User: The target is a nickel transport protein from Alphaproteobacteria: MTIRLTAVAVALLAAGAAHAHEPRKGPNGGTLVDAGAHHVELVASGTDVKVFVSDASDAPVAPDGFKGTAVVLVGGKPTRVTLAPAGGFLSGTLAAPTEGPVKGAVQLTGPDGKTSQAKFD

The starting antibody Fv, numbered sequentially along its heavy (HC) and light (LC) chains, is: VH: QVQLQQSGPRLVRPSQTLSLTCAISGDSVSNNKVYWNWIRQSPSRGLEWLGYTLYLSRWENDYAVSVKSRITVNPDTSRNQFTLQLNSVTPEDTALYYCARFYYPRGFDYWGQGTLVTVSS VL: QSALTQPASVSGSPGQSITISCTGTSSDVGRGYGVSWYQQHPDKAPKVLLYYVSKRASGVSSRFSGSKSGNTASLTISGLQAEDQADYHCSSNPHFKPGVFGGGTKLTVL

Predicted structure:
């Protein structure tokens, strides 16, 4: 059982199937993935986890008022990270460093109280 | 209210290290929602961003390519300040130096008073 | 030359409207985000006027407005006043990081 399956209520249906929904390279070295009304980009390096939020036009969205959780695979094991606003993104700390491409899931609750999810394969 | 107060020498000899301090009141240097920056201004180059420090799980720094080999920006939580160190200065480093807070997405919203630094024999 | 191009100077008479341009590339100004404008009076630090192309910072008069078309952002000052005489700087923040500045524009009010 993977935490991203139990923590994520919204599937990333056909994220790579339609041109408008196809994952793209983000400006911060990760992949932009749809999450409700937003695009999200998950970037991890060492013990830092950063989640960048943009709107449907790819304009940056201030992280204030968002909260969330990321589940990141570290050495094949799902690791949960609480996300909080920082520096223009949502930030969290892993207990152990991660190496290579980041897989996982992000659940965000926006300032309007709506929850959305993104899966990073 | 946030206030940035600069201090440091106004005359530095070529090949020496330029060292400036920016003291913060009304905010914390470890406020992880803002970036603490140094920017300089000269007639020939206009405004030039030099670098920042940002508190996350650890201190993260980034620097302009033009000065990256010579610059360090250091936070000091005990004094609630941050410093600029620019090594091996030449007369081309003569400029008006500012510290500034960057608050995403609003930009540089608080600035120090400026320090005119002259590099000459 | 800087990555963002501004005219070196512009001038206008009290009551007129003037526009200052800031031209970049499709990857900075053209993407439609992160453009900010700063006003700088002599011997003073810059002060943020606009961000997100057209959003006014707190306390900024509605005489200041911003727009973008293609790779050019514009600052418009309507009802020009003597106190608007200053230097104006654009910047592009192509995400959350500090971006580049334009070369600056000196506005003279005649």
């Amino acid at each position: 059982m993977t935490i991203r399956l139990t923590a994520v209520a919204v599937a990333l249906l056909a994220a790579g199937a339609a041109h408008a929904h196809e994952p793209r390279k983000g400006p911060n070295g990760g992949t932009l993935v749809d999450a409700g009304a937003h695009h999200v980009e998950l970037v991890a390096s060492g013990t830092d986890v950063k989640v960048f939020v943009s709107d449907a036009s790819d304009a940056p969205v201030a992280p204030d008022g968002f909260k969330g959780t990321a589940v990141v695979l570290v050495g094949g094991k799902p690791t949960r990270v609480t996300l909080a606003p920082a520096g223009g993104f949502l930030s969290g700390t892993l207990a152990a460093p991660t190496e290579g491409p980041v897989k996982g899931a992000v659940q965000l609750t926006g300032p309007d109280g709506k929850t959305s999810q993104a899966k990073f394969d | 209210q946030v206030q940035l107060q600069q201090s440091g020498p106004r005359l530095v000899r070529p090949s020496q290290t330029l060292s400036l301090t920016c003291a913060i009141s009304g905010d914390s240097v470890s406020n992880n929602k803002v970036y603490w920056n140094w920017i300089r201004q000269s007639p020939s180059r206009g405004l030039e961003w030099l670098g920042y420090t940002l508190y996350l799980s650890r201190w993260e720094n980034d620097y302009a390519v033009s000065v990256k080999s010579r610059i360090t920006v250091n936070p000091d939580t005990s004094r609630n300040q941050f410093t600029l160190q620019l090594n091996s200065v030449t007369p081309e480093d003569t400029a008006l130096y500012y510290c500034a807070r960057f608050y995403y997405p609003r930009g540089f919203d608080y600035w120090g008073q400026g320090t005119l630094v002259t590099v000459s024999s | 030359q800087s990555a963002l191009t501004q005219p070196a100077s512009v001038s206008g008479s009290p009551g007129q409207s003037i526009t200052i341009s800031c031209t970049g590339t499709s990857s900075d100004v053209g993407r439609g985000y992160g453009v900010s404008w700063y006003q700088q009076h002599p011997d003073k630090a810059p002060k943020v006027l606009l961000y997100y192309v057209s959003k006014r910072a707190s306390g900024v008069s509605s005489r200041f407005s911003g727009s973008k078309s293609g790779n050019t952002a514009s600052l418009t000052i309507s009802g020009l006043q003597a106190e608007d005489q200053a230097d104006y700087h654009c910047s592009s923040n192509p995400h959350f990081k500090p971006g580049v500045f334009g070369g600056g524009t000196k506005l003279t009010v005649l």

Reply: All structures and binding outcomes here are computed predictions, not measurements.

User: What happens in the first trial, with HC Asn32Ile and Tyr104Trp?

Reply: HC Asn32 touches target Ala86 and shares a backbone hydrogen bond with Gly87, while HC Tyr104 lies against target Pro60, Ala62, Pro63 and Gly88. The variant ranks lower than the start, which remains the incumbent. Those contacts survive and tryptophan adds target Val61, but HC Arg58 loses its salt bridge to target Asp48, which may outweigh the gain.

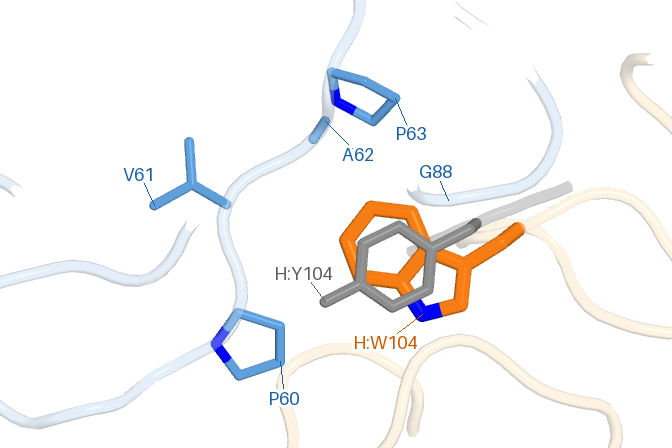
HC Tyr104Trp beside target Pro60 to Pro63 and Gly88, with the old side chain gray, the new one orange and the target blue. Dashes in these pictures mark polar contacts in a single prediction; the text follows the consensus of the predictions, so the two can differ.

User: What about LC His95Tyr and Phe96Leu?

Reply: In CDR-L3, His95 meets target Pro27, and Phe96 meets target Phe52 and Gly88. Predicted affinity is about the same, so the incumbent stays. Leucine gives up Gly88 while tyrosine adds Phe52, plausibly an even trade.

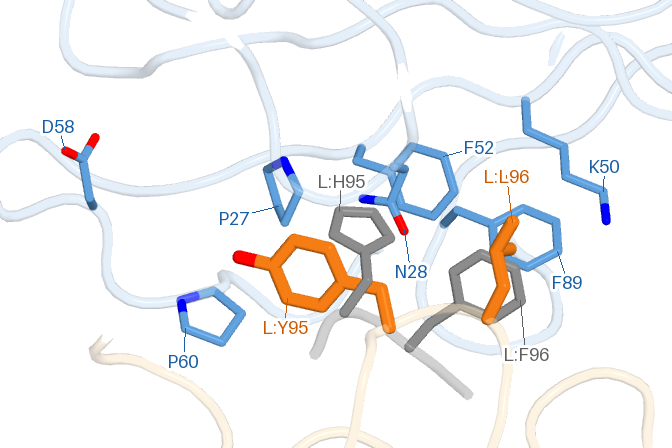
LC His95Tyr and Phe96Leu near target Pro27 and Phe52, with the old binder overlaid on the new pose.

User: And HC Tyr35Leu and Tyr104Asn with LC His95Val?

Reply: HC Tyr35, in CDR-H1, rests on target Gly87 and hydrogen-bonds to its backbone; the other two cover the target's Pro60 loop and Pro27. This is a far poorer predicted binder. No reliable pose emerges, perhaps because three contacting rings disappear together.

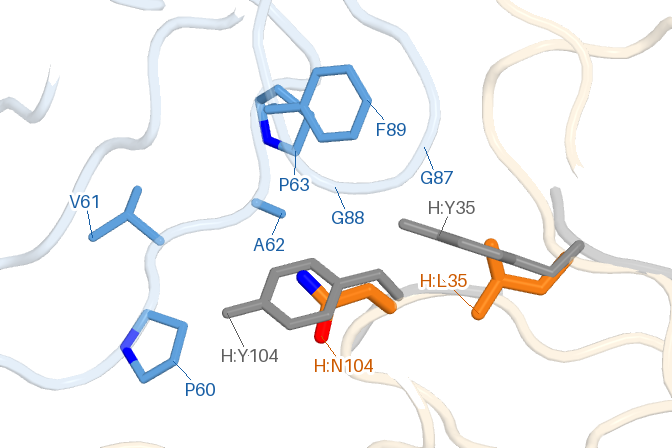
HC Tyr104Asn and Tyr35Leu overlaid on the earlier pose, near target Pro60 and Gly87.

User: Suppose HC Tyr35Leu comes with HC Asn32Val and LC Tyr52Ala?

Reply: All three originals hydrogen-bond to target backbone, the HC pair at Gly87 and LC Tyr52 at Pro60. The swaps are expected to reduce affinity sharply. The binding geometry is uncertain, but neither leucine nor alanine can replace a tyrosine's hydroxyl.

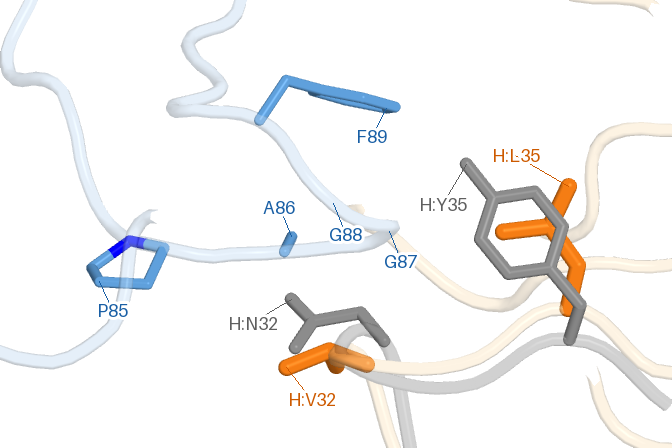
HC Asn32Val and Tyr35Leu beside target Pro85 to Phe89.

User: How do HC Tyr35His and Arg58Lys fare?

Reply: HC Tyr35 holds target Gly87, and HC Arg58 pairs with target Asp48. Predicted affinity is lower. Histidine keeps the hydrogen bond and lysine the salt bridge, but the smaller ring no longer presses against Gly87, which may contribute.

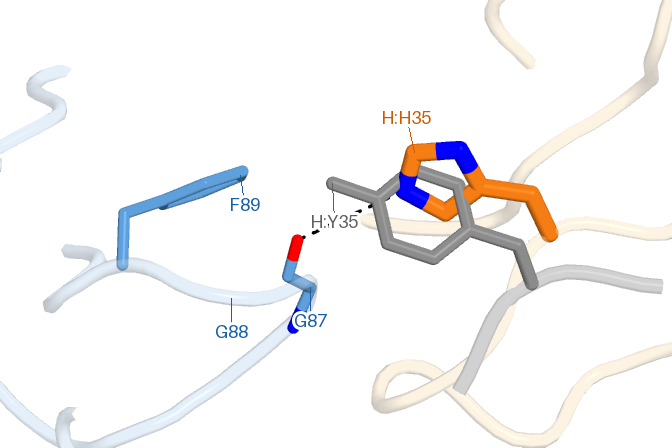
HC Tyr35His beside target Gly87, Gly88 and Phe89.

User: What do HC Leu56Tyr and Tyr103Phe do?

Reply: HC Leu56 touches target Phe89, and HC Tyr103 hydrogen-bonds to target Asp64. The variant ranks about level and is not kept. The new tyrosine adds target Ala86 and Ser91, and HC Lys33 pairs with Asp64 as phenylalanine all but leaves it. The pose shifts, breaking hydrogen bonds from HC Tyr35 and Ser57, so gains and losses seem to cancel.

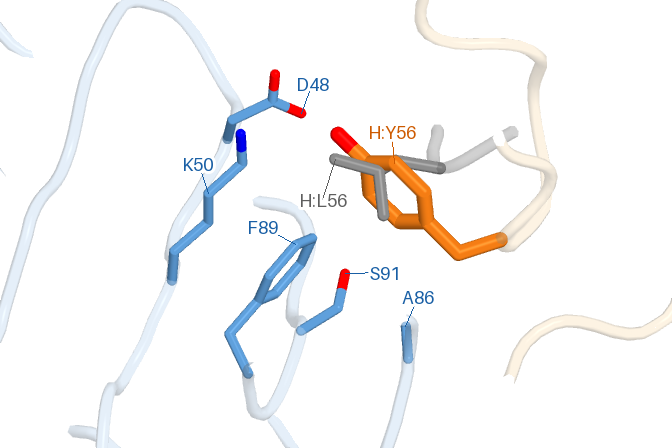
HC Leu56Tyr near target Ala86, Phe89 and Ser91.

User: What of HC Tyr35Gln and Glu60Tyr with LC His95Met?

Reply: HC Glu60 forms a salt bridge with target Lys50, though it sits near the like-charged Asp48; the others contact target Gly87 and Pro27. The set is computed to be strongly unfavorable. Without a dependable pose, the lost salt bridge and the missing ring at HC 35 are only candidate causes.

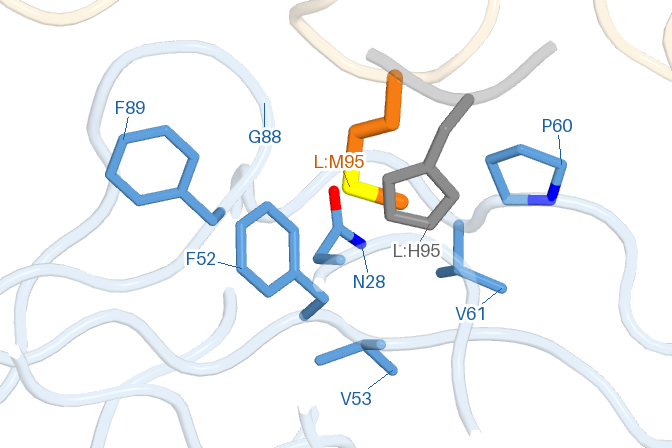
LC His95Met overlaid on the earlier pose, near target Asn28, Phe52 and Pro60.

User: And HC Tyr35Phe with Ser57Thr?

Reply: HC Tyr35 bonds to target Gly87, while HC Ser57 hydrogen-bonds to target Asp48 and touches Thr93. This pair ranks lower. Phenylalanine still covers Gly87, but threonine only grazes its neighbors and the pose moves. Losing both hydrogen bonds probably matters.

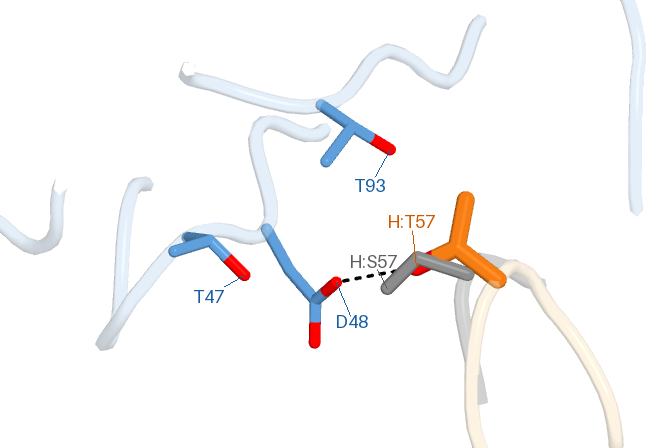
HC Ser57Thr beside target Thr47, Asp48 and Thr93.

User: What follows from HC Lys33His and Leu54Asn?

Reply: HC Lys33 skims target Asp64 and Pro85 to Gly87, and HC Leu54, in CDR-H2, leans on target Phe89. Predicted affinity is much lower. The complex cannot be modelled with confidence, though a polar asparagine would plausibly suit Phe89's hydrophobic ring poorly.

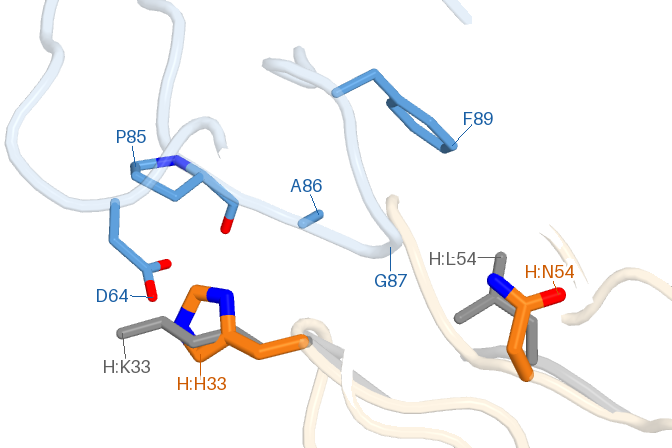
HC Lys33His and Leu54Asn overlaid on the earlier pose, near target Asp64, Ala86 and Phe89.

User: How about HC Tyr35Thr and Leu54Tyr with LC Phe96Leu?

Reply: Together the originals cover target Gly87, Gly88, Phe89 and Phe52. The variant ranks far lower, with no trustworthy placement. LC Phe96Leu is tolerated in the second trial, so suspicion falls on the HC swaps.

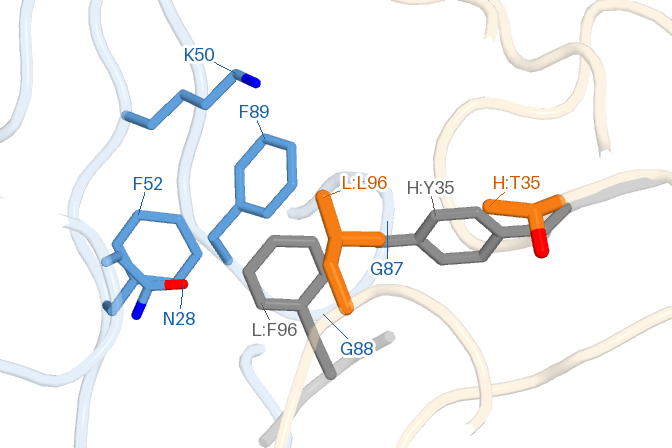
LC Phe96Leu and HC Tyr35Thr overlaid on the earlier pose, near target Phe52 and Gly87.

User: What happens with LC His95Gly and Phe96Val?

Reply: The histidine touches target Pro27, and the phenylalanine target Phe52 and Gly88. The pair is expected to enhance affinity, and this design becomes the incumbent. Glycine makes little contact, while valine keeps Phe52 and gains a backbone hydrogen bond with target Asn28. LC Tyr52 also reaches target Ala59. Smaller residues may let CDR-L3 settle more comfortably.

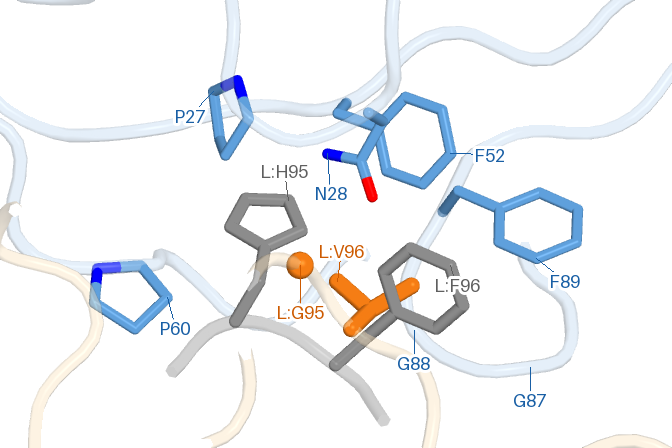
LC His95Gly and Phe96Val near target Pro27, Asn28 and Phe52.

User: On that design, what do HC Leu54Phe and LC Gly34Ile do?

Reply: HC Leu54 contacts target Phe89, whereas LC Gly34, in CDR-L1, has no lasting partner. The result is a better predicted binder, and both swaps carry forward. Phenylalanine spans target Gly87 and Phe89, and isoleucine reaches target Pro60. The added nonpolar contact likely outweighs losses that include the bond to target Asn28.

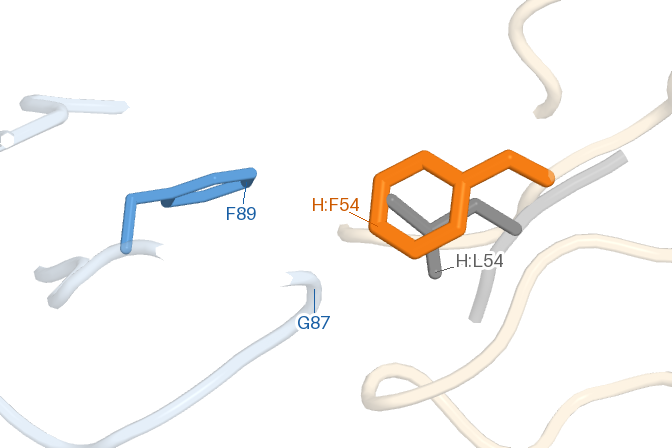
HC Leu54Phe beside target Gly87 and Phe89.

User: And HC Phe54Ser with LC Arg31Ile?

Reply: HC Phe54 covers target Gly87 and Phe89. LC Arg31 bonds to target Ala56's backbone, touches Ser57 and forms a salt bridge with Asp58. The swaps are expected to reduce affinity greatly. No pose is convincing, but serine lacks the ring and isoleucine the charge, so either could be responsible.

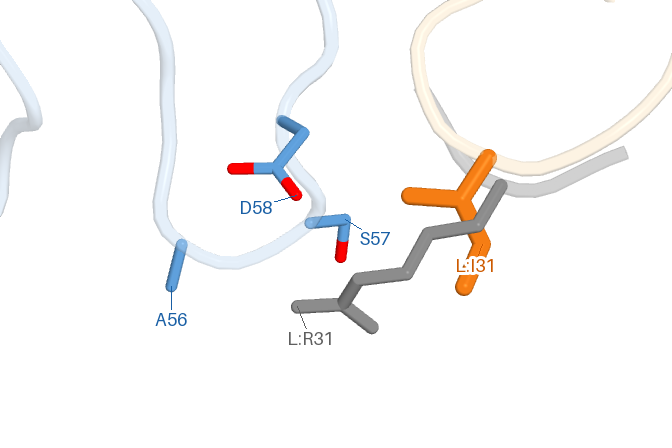
LC Arg31Ile overlaid on the earlier pose, beside target Ala56, Ser57 and Asp58.

User: What about HC Asn32Val, Leu56Arg and Pro105Val?

Reply: HC Asn32 bonds to target Gly87, HC Leu56 touches target Asp48, Phe89 and Ser91, and HC Pro105 meets target Ala62. Predicted affinity is far lower. Those contacts persist, and arginine even adds bonds to Asp48 and Ser91, though it approaches the positive target Lys50. HC Lys33 and Ser57 each lose a contact, but these changes do not fully explain so large a drop.

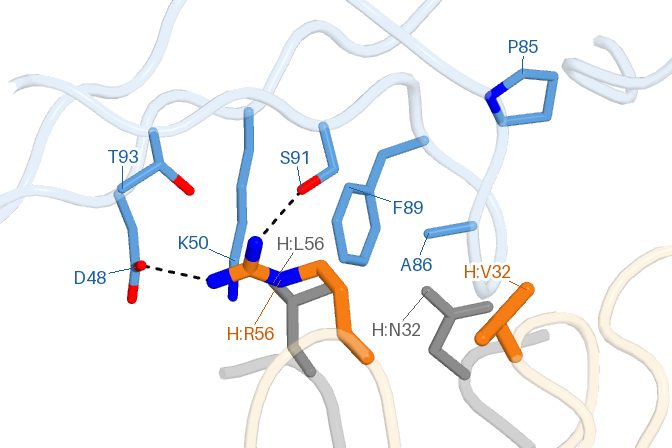
HC Leu56Arg and Asn32Val near target Asp48, Lys50, Ala86 and Ser91.

User: How do HC Lys33Tyr and Tyr104Val compare?

Reply: HC Lys33 now rests on target Ala86, while HC Tyr104, in CDR-H3, touches target Pro60 and Gly88 and bonds to Pro60's backbone. This is a much poorer predicted binder. The new tyrosine moves to target Asp64 and Pro85, and valine retains only Gly88, apparently too short to bridge both loops.

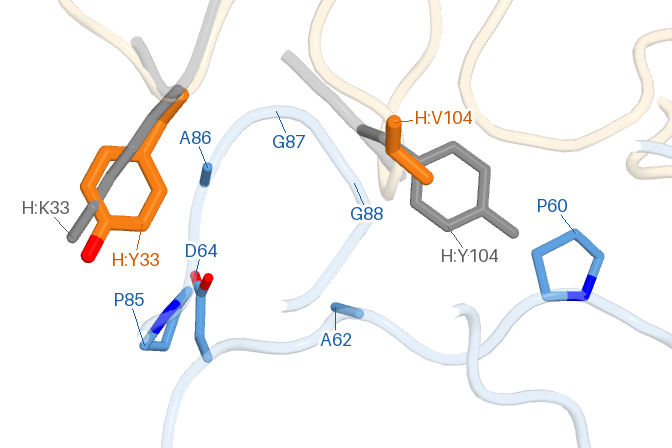
HC Lys33Tyr and Tyr104Val near target Pro60, Asp64, Pro85 and Gly88.

User: What of HC Tyr104Phe with LC Pro94Asp and Lys97Arg?

Reply: HC Tyr104 bridges target Pro60 and Gly88; neither LC residue has a steady contact. The trio is computed to be favorable and joins the incumbent. Phenylalanine gives up the hydrogen bond but adds target Val61 and Ala62. Aspartate only brushes Pro60 and arginine finds no partner, so the ring's broader contact is a plausible cause, though no trial isolates it.

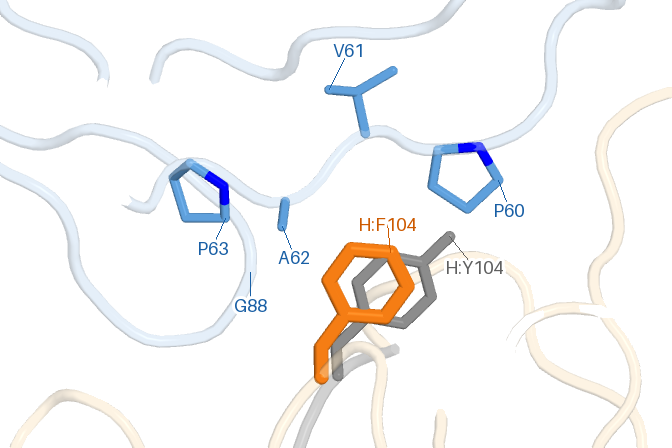
HC Tyr104Phe beside target Pro60 to Pro63 and Gly88.

User: And LC Gly32Met, Asp94Arg and Val96Leu?

Reply: LC Gly32 skims target Ser57 to Pro60, LC Asp94 grazes Pro60, and LC Val96 contacts target Phe52. Predicted affinity is essentially unchanged, so the incumbent stands. Leucine keeps Phe52, while methionine and arginine engage nothing consistently. New contacts from LC Tyr33 may offset losses at target Val61 and Ala56.

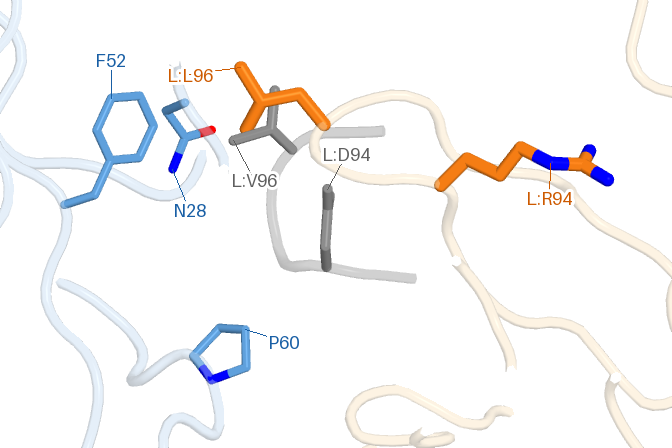
LC Val96Leu and Asp94Arg near target Asn28, Phe52 and Pro60.

User: Which design is best overall?

Reply: The incumbent ranks far higher than the start and has a confidently modelled interface. It carries HC Leu54Phe and Tyr104Phe, plus LC Gly34Ile, Pro94Asp, His95Gly, Phe96Val and Lys97Arg: VH: QVQLQQSGPRLVRPSQTLSLTCAISGDSVSNNKVYWNWIRQSPSRGLEWLGYTFYLSRWENDYAVSVKSRITVNPDTSRNQFTLQLNSVTPEDTALYYCARFYFPRGFDYWGQGTLVTVSS VL: QSALTQPASVSGSPGQSITISCTGTSSDVGRGYIVSWYQQHPDKAPKVLLYYVSKRASGVSSRFSGSKSGNTASLTISGLQAEDQADYHCSSNDGVRPGVFGGGTKLTVL

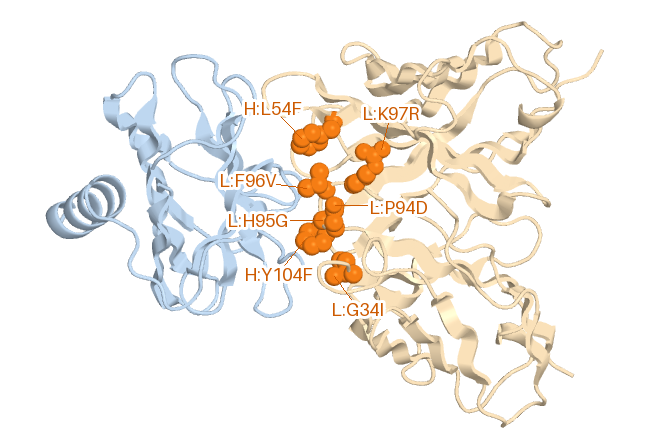
The final complex, with the target pale blue, the binder pale orange and the changed side chains as orange spheres.

User: What does this target want from a binder?

Reply: The predictions favor rings and nonpolar side chains against two target loops, Pro60 to Ala62 and Gly87 to Phe89. HC Tyr35 gives Gly87 both a ring and a hydrogen bond, HC Phe54 covers Phe89, HC Phe104 bridges the loops, and LC Ile34 meets Pro60. Near target Phe52, glycine at LC 95 with valine or leucine at LC 96 suffices.

Polar contacts surround this core: HC Ser57 with target Asp48, HC Arg58 now with target Ser45 and Glu99, HC Glu60 with target Lys50, HC Tyr103 with target Asp64, LC Arg31 with target Asp58, and LC Tyr52 with target Pro60's backbone.

Because the swaps come in groups, individual preferences are inferences. Still, the predictions argue against replacing HC Tyr35, especially with a nonaromatic residue, against small polar residues at HC 54, and against removing the ring at HC 104.